Mutational analysis of a nanobody designed against a LAGLIDADG domain-containing protein

The target was a homing endonuclease LAGLIDADG domain-containing protein from Candidatus Omnitrophota, possibly represented here by a single domain. Its site spanned helices, strands and loops, mixing lysines and arginines with hydrophobic side chains.

Target sequence: MFDDGQGDLFLSKEKQLLKWCRQKGVFSKAEVISFGTKNYYLRADRTVRDFVRQGIARKIGKDECMRRNLKGKMAWYEFVKIL

Starting nanobody (VHH): QVQLQESGGGLVQAGGSLRLSCAASRSFSSFYFMNWYRQPPGMQRELVATISNNGFIYYADSVKGRFTISRDRARNTVYLQMNSLKPEDTGVYYCNARVIGGWDDDEEEYWGQGTQVTVSS

This is the structural model for those sequences.
């Protein structure tokens, strides 16, 4: 993917993903992968794992996913506002 | 466990064509990327092309317009059609599968043993 202007085009792929995660708030691994393929960022799923390790996002547990009606076979994540 | 077997490598003159195949020993039920990498003599392995199970395709700039990745789902086989070959395309070509875990953070990654491609001038 090539940059074509200002704003998000100056951000690294990692920072673009971070901005997307913040805007989504709650998102699935499937959505992360879709973001990655649409933006030619094939390692987006690995980067979200790093966000979890850094405390930027958290992985939502299975019981909580059921209570919140977060469906599907893939993991769900929530952006942590502290950063 | 999954085995990946590359074939189709060989010696070809510049301007020629080769078709590489990568047969997987089973299909995958989760999301995956199938990749072709190459390792030129004395250099690091580099990504050449990618195809995902939902049809996403990527090519390195050095091969765009000359190489085509495709698959045959029934045979669990991915192909790399290489046209207009150049001496710079010489190297060992590896098939790679990256299978993405659904819930768990674990992923599976598999490599073939490689097939030699030599492009003579």
């Amino acid at each position: 993917m090539f940059d074509d202007g200002q704003g998000d085009l100056f951000l690294s792929k990692e920072k673009q993903l971070l901005k997307w995660c913040r805007q989504k708030g709650v998102f699935s691994k499937a959505e992360v992968i879709s973001f990655g393929t649409k933006n030619y960022y094939l390692r987006a799923d690995r980067t979200v794992r790093d966000f979890v390790r850094q405390g930027i996002a958290r992985k939502i547990g299975k019981d909580e996913c059921m209570r919140r009606n977060l469906k599907g076979k893939m993991a769900w994540y929530e952006f942590v506002k502290i950063l | 466990q999954v085995q990946l077997q590359e074939s189709g490598g060989g010696l070809v003159q510049a301007g020629g064509s080769l078709r590489l195949s990568c047969a997987a020993s089973r299909s995958f039920s989760s999301f995956y990327f199938m990749n072709w990498y190459r390792q030129p003599p004395g250099m690091q392995r580099e990504l050449v092309a990618t195809i995902s199970n939902n049809g996403f395709i990527y090519y390195a700039d050095s091969v765009k317009g000359r190489f085509t990745i495709s698959r045959d789902r029934a045979r669990n086989t991915v192909y790399l059609q290489m046209n207009s070959l150049k001496p710079e395309d010489t190297g060992v070509y590896y098939c790679n599968a990256r299978v993405i875990g659904g819930w768990d953070d674990d992923e599976e990654e598999y490599w073939g043993q490689g097939t030699q491609v030599t492009v003579s001038s």

All structures and binding effects were computed and should not be taken as experimental findings. Residues are numbered sequentially along each chain, not by an antibody scheme. Mutated residues always belong to the binder, and their contact partners to the target.

1. The first variant had proline in place of Phe31, which lay against Ile33 from CDR1, and glutamate in place of Asp105, a CDR3 residue that contacted Arg49 and paired with Lys59. When these were introduced, predicted binding weakened greatly. No reliable complex emerged. Proline may have distorted its loop, or glutamate overreached its partners.

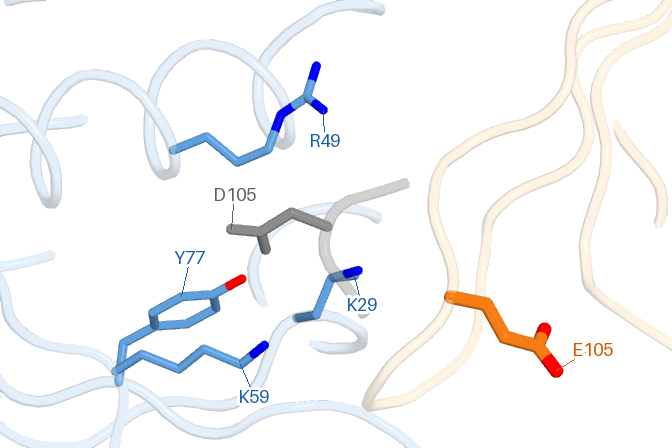
Glutamate in place of Asp105, overlaid on the earlier pose near Lys29, Arg49, Lys59 and Tyr77, with the old side chain gray, the new one orange and target residues blue. Only one of the repeated predictions is pictured each time, with dashes for its possible hydrogen bonds; the description keeps to bonds found in a majority of the models.

2. Tyrosine in place of Phe31, beside Ile33, was combined with aspartate in place of Gly102, whose CDR3 backbone hydrogen-bonded to Lys29 and Ala75. The prediction was better binding, making this the best design so far. Tyr31 still met Ile33. Asp102 lost the Lys29 bond but kept that to Ala75, lay against Lys73 and Met74, and formed a salt bridge with Lys73, a plausible source of the gain.

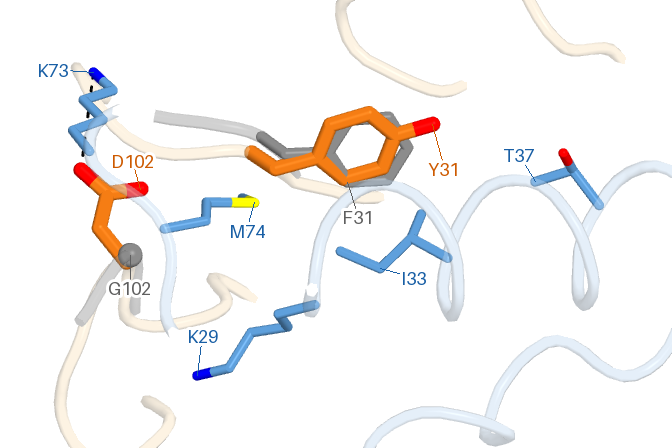
Aspartate in place of Gly102 and tyrosine in place of Phe31, with target Lys29, Ile33, Thr37, Lys73 and Met74.

3. This variant carried histidine in place of Asp102, the partner of Lys73, and lysine in place of Arg98. That CDR3 arginine paired with Asp45, hydrogen-bonded to the Leu42 backbone and rested against Arg43. The model suggested far lower affinity than before and found no dependable binding mode. Either mutation could have disrupted a salt bridge.

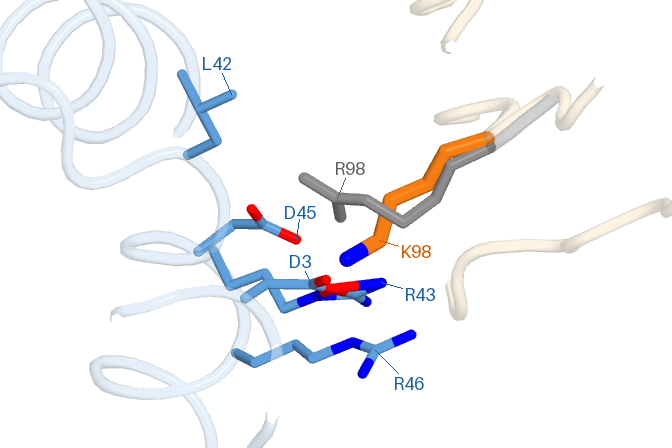
Lysine in place of Arg98, overlaid on the earlier pose near target Leu42, Arg43, Asp45 and Arg46.

4. Lysine in place of Arg98, the partner of Asp45 and Leu42, was then tested alone. For this variant, predicted binding strength shrank sharply, and the complex could not be placed with confidence. Positive charge was evidently insufficient: arginine's longer, flat guanidinium group can probably engage both partners in a way that lysine's single amine cannot.

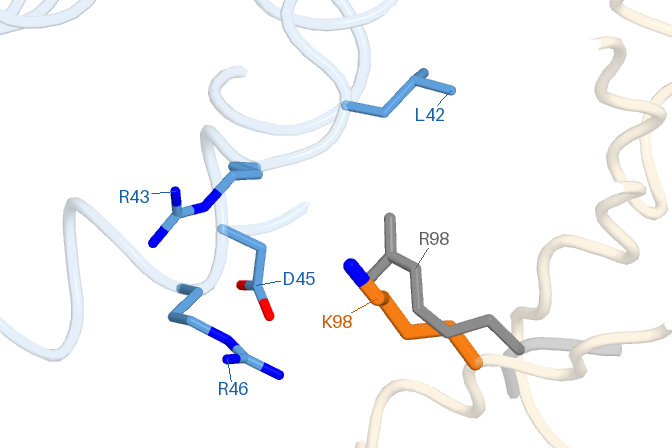
Lysine in place of Arg98, with target Leu42, Arg43, Asp45 and Arg46.

5. Leucine in place of Phe33, which touched Thr37 from CDR1, accompanied arginine in place of Tyr58, which touched Gln6 and Tyr40 from CDR2. With these introduced, modelled binding weakened severely, leaving no credible pose. The variant had lost two aromatic rings and added positive charge near a basic surface, and either might have been responsible.

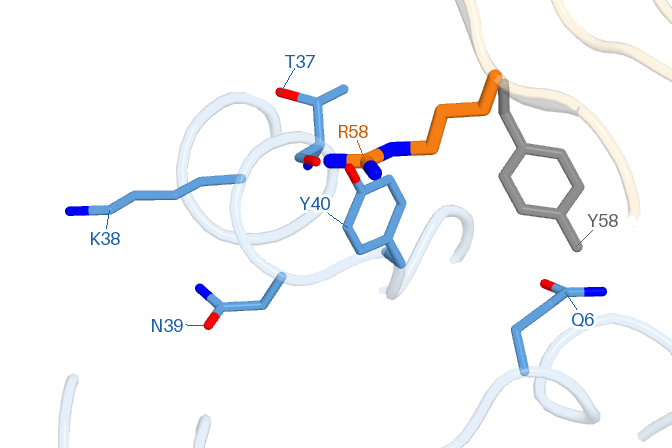
Arginine in place of Tyr58, overlaid on the earlier pose near target Gln6, Thr37 and Tyr40.

6. The next mutation was aspartate in place of Glu107, a CDR3 residue that formed a salt bridge with Arg46 while lying near the like-charged Asp45. The predicted verdict was far worse, with no trustworthy arrangement of the chains. In this sequence context, the shorter acid may have been poorly positioned between attraction and repulsion.

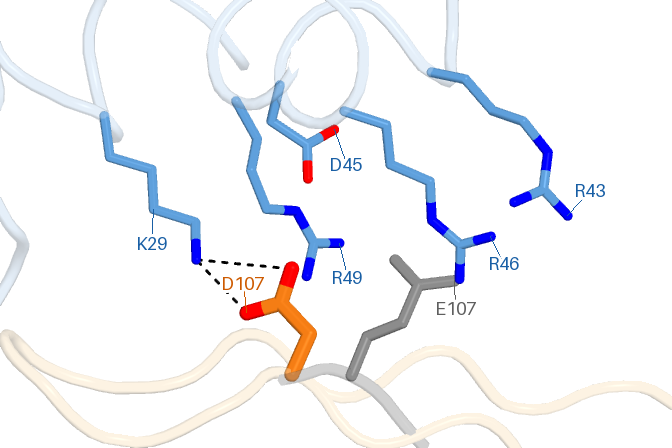
Aspartate in place of Glu107, with target Asp45, Arg46 and Arg49.

7. Methionine in place of Trp103 was paired with glutamine in place of Glu107, the partner of Arg46. From CDR3, the tryptophan covered Lys59, Gly61, Lys62, Cys65, Met74 and Ala75. The model put affinity far lower than before and settled on no convincing complex. Losing the broad ring, the salt bridge or both could account for this.

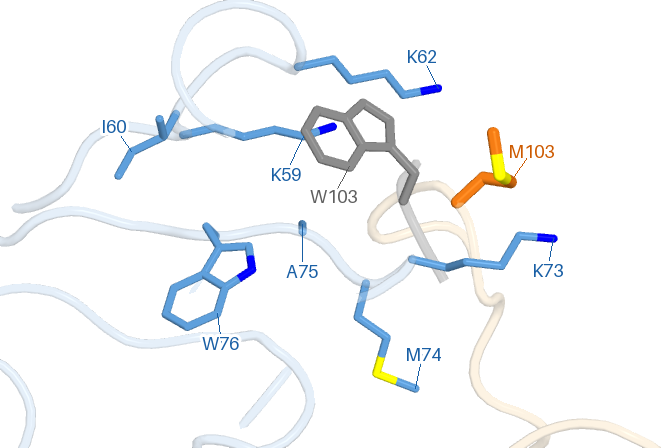
Methionine in place of Trp103, with target Lys59, Lys62, Met74 and Ala75.

8. Phenylalanine in place of Tyr31 restored the original residue beside Ile33. For this variant, computed binding strength persisted about unchanged, and Tyr31 was retained. Phe31 made the same contact, while the binder's Asp105 exchanged its backbone bond to Arg49 for a hydrogen bond to Tyr77. The hydroxyl thus seemed dispensable, pointing to Asp102 as the source of the gain in variant 2.

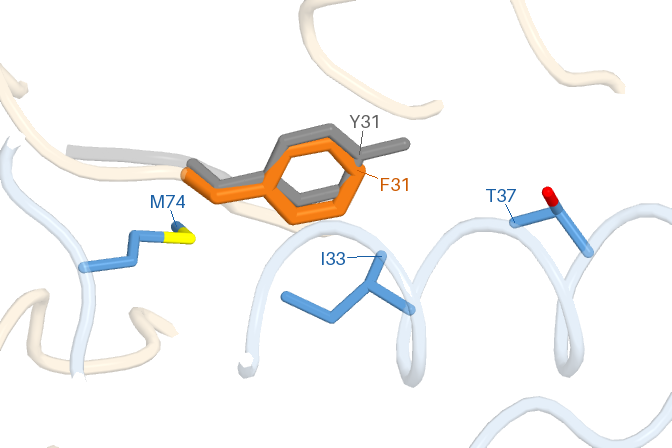
Phenylalanine in place of Tyr31, with target Ile33, Thr37 and Met74.

9. This variant had phenylalanine in place of Tyr58, which contacted Gln6 and Tyr40, and leucine in place of Asp102, which paired with Lys73. On their introduction, predicted binding weakened. Phe58 only grazed Tyr40 and Leu42. Leu102 kept the packing and the Ala75 backbone bond but could form no salt bridge. Both losses may have contributed.

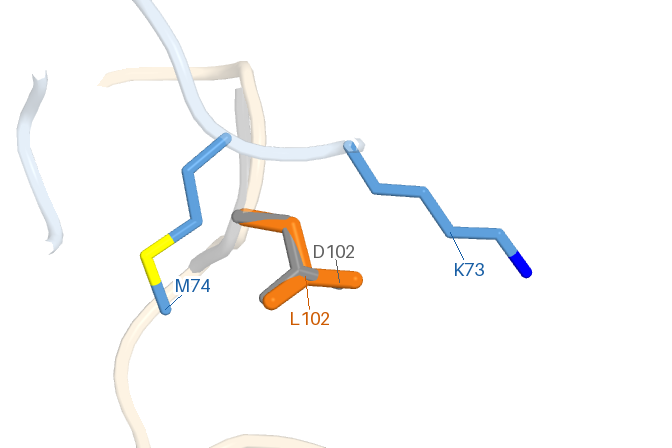
Leucine in place of Asp102, with target Lys73 and Met74.

10. Tyrosine in place of Ser52, a CDR2 residue without a lasting target contact, came with aspartate in place of Glu109, which paired with Arg46 from CDR3. The computed result was much worse, and the binding mode was unresolved. A bulky ring may have crowded its neighbours, or the shortened acid may have lacked reach.

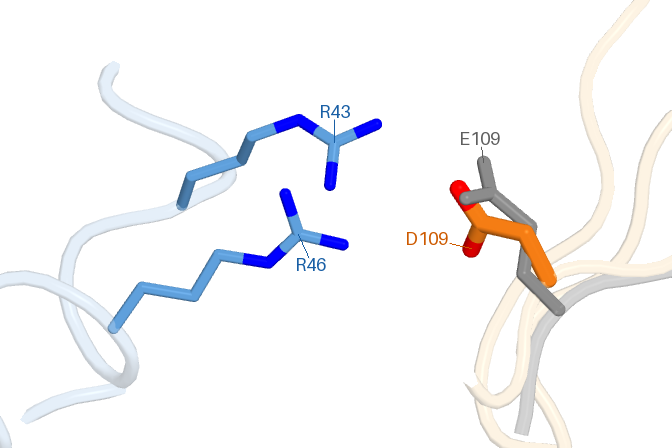
Aspartate in place of Glu109, overlaid on the earlier pose near target Arg43 and Arg46.

11. Lysine in place of Trp103 altered only the residue spread across Lys59, Lys62, Met74 and their neighbours. The model indicated far lower affinity, with no reliable pose. Lysine offers little of the indole's flat surface, and its charge was probably unwelcome among the target's lysines.

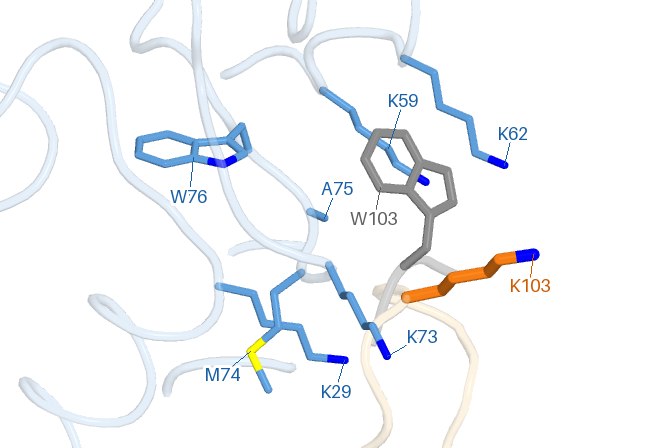
Lysine in place of Trp103, with target Lys59, Lys62, Met74 and Ala75.

12. Tyrosine in place of Asp102 and glutamine in place of Glu107 changed the partners of Lys73 and Arg46, respectively. For this variant, predicted binding strength fell steeply, and no dependable complex was obtained. Removing two negative charges facing basic residues was a likely cause, although their effects could not be separated.

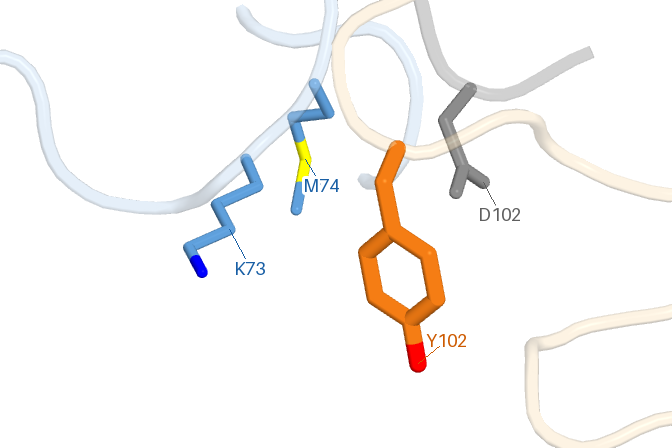
Tyrosine in place of Asp102, with target Lys73 and Met74.

13. Aspartate was put in place of both Gly55, in CDR2 with no steady contact, and Gly101, whose CDR3 backbone hydrogen-bonded to Lys29. With these introduced, predicted binding improved, giving a new best design so far. Asp55 remained uninvolved and Asp101 kept the backbone bond. Elsewhere, the binder's Asp105 traded its Arg49 hydrogen bond for one to Tyr77, and Trp103 left Cys65. These contacts did not explain the gain, which may have reflected longer-range attraction or stiffer loops.

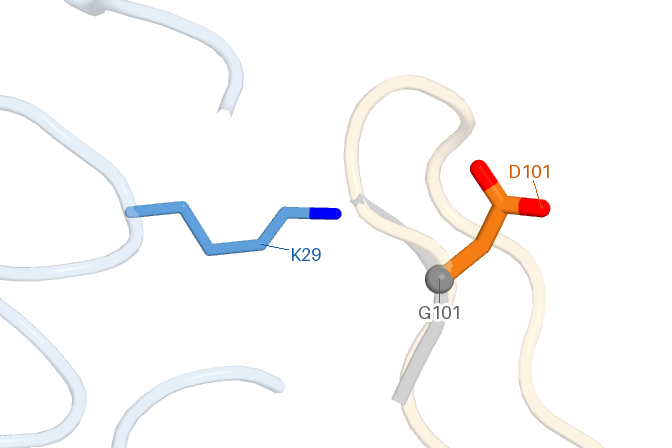
Aspartate in place of Gly101, with target Lys29.

14. Glycine in place of Asp102, the partner of Lys73, was combined with aspartate in place of Glu109, which now only brushed Arg43 and Arg46. The prediction was far worse. Gly102 retained just the Ala75 backbone bond, Asp109 only skimmed Arg46, and the binder's Ile100 lost contact with Asp45. The missing Lys73 salt bridge probably mattered, but the shorter acid may also have contributed.

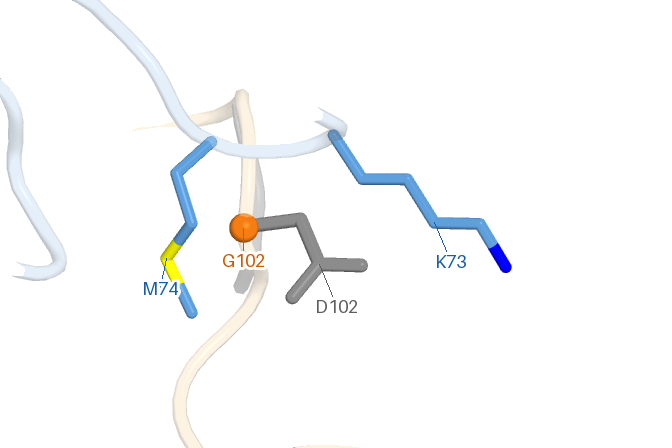
Glycine in place of Asp102, with target Lys73 and Met74.

15. Glycine in place of Glu109 removed the side chain lying loosely beside Arg43 and Arg46. The model suggested that this left affinity much lower than before. Gly109 made no sustained contact, and the binder's Ile100 again parted from Asp45. Despite its light contacts, the glutamate may have supplied electrostatic attraction or supported the shape of CDR3.

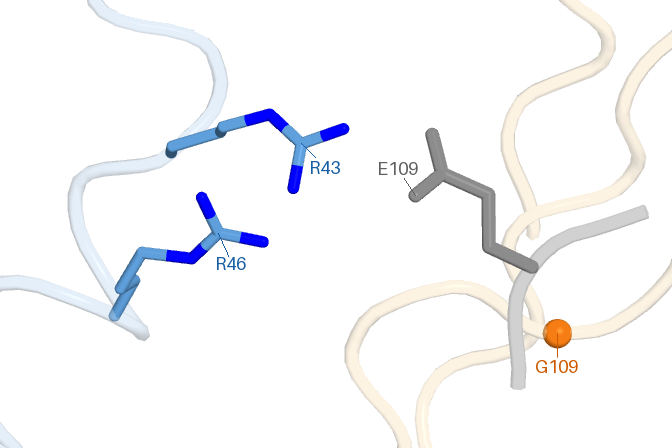
Glycine in place of Glu109, with target Arg43 and Arg46.

16. This variant had glutamate in place of Asp105, which engaged Arg49, Lys59 and Tyr77, and tryptophan in place of Glu107, the partner of Arg46. Its computed binding strength dropped greatly, and no convincing pose remained. Tryptophan exchanged charge for bulk, while the longer acid at 105, shared with variant 1, may have fitted poorly.

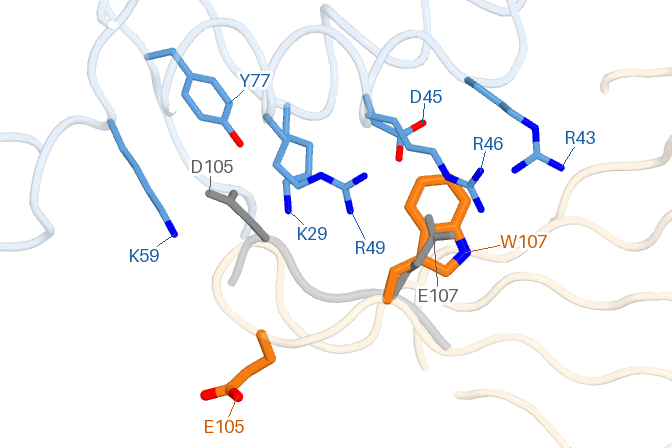
Tryptophan in place of Glu107 and glutamate in place of Asp105, overlaid on the earlier pose near target Arg46, Arg49, Lys59 and Tyr77.

17. Aspartate in place of Glu107, beside Arg46 and Asp45, was tested again, now with the binder's Asp55 and Asp101 present. When it was introduced, predicted binding improved, and the mutation was kept. Asp107 preserved the Arg46 salt bridge and stayed near Asp45. The binder's Asp106 gained a salt bridge with Arg49, and Asp105 settled against Lys59 and Tyr77. The contrast with variant 6 suggested that the shorter acid helped only once the earlier mutations had altered the loop's charge or conformation.

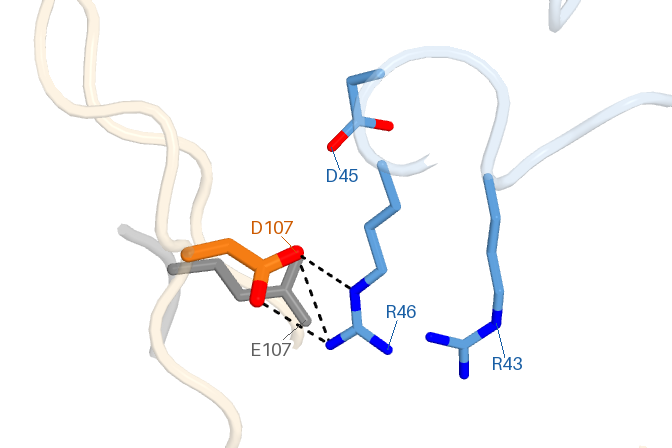
Aspartate in place of Glu107, with target Arg43, Asp45 and Arg46.

Variant 17 was the best design overall, carrying Tyr31, Asp55, Asp101, Asp102 and Asp107. It was predicted to bind far better than the starting nanobody, although its modelled interface was only moderately confident.

Final sequence: QVQLQESGGGLVQAGGSLRLSCAASRSFSSYYFMNWYRQPPGMQRELVATISNNDFIYYADSVKGRFTISRDRARNTVYLQMNSLKPEDTGVYYCNARVIDDWDDDDEEYWGQGTQVTVSS

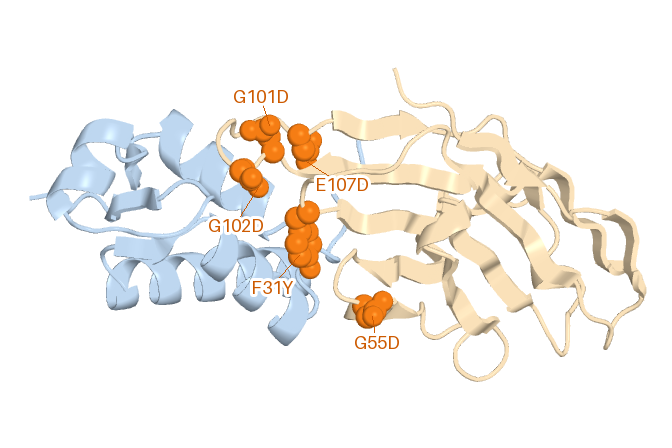
The final complex, with the target pale blue, the binder pale orange and side chains differing from the start as orange spheres.

The predictions favored an acidic CDR3 facing this basic site. Aspartates at binder positions 105 and 106 together engaged the target's Lys29, Arg49, Arg53 and Lys59, while Asp107 and Glu109 met Arg46, and Glu109 also Arg43. Aspartate was preferred at 102, although its Lys73 salt bridge was absent from the final model. Among these acids, the binder needed arginine at 98 for the target's Asp45 and Leu42 backbone, and apparently tryptophan at 103 for the surface around Lys59 and Ala75. Binder aromatics at 31, 33, 56 and 58 covered the target's Ile33, Thr37, Tyr40 and Leu42, with phenylalanine or tyrosine serving equally at 31.

The predictions disfavored lysine at 98 or 103, glycine at 109 and, in combined mutations, removing the charge at 102 or 107. Exchanging aspartate and glutamate was not a neutral step: variants with Glu105 or Asp109 fared poorly, though neither was tested alone, and the preferred length at 107 depended on the rest of the binder.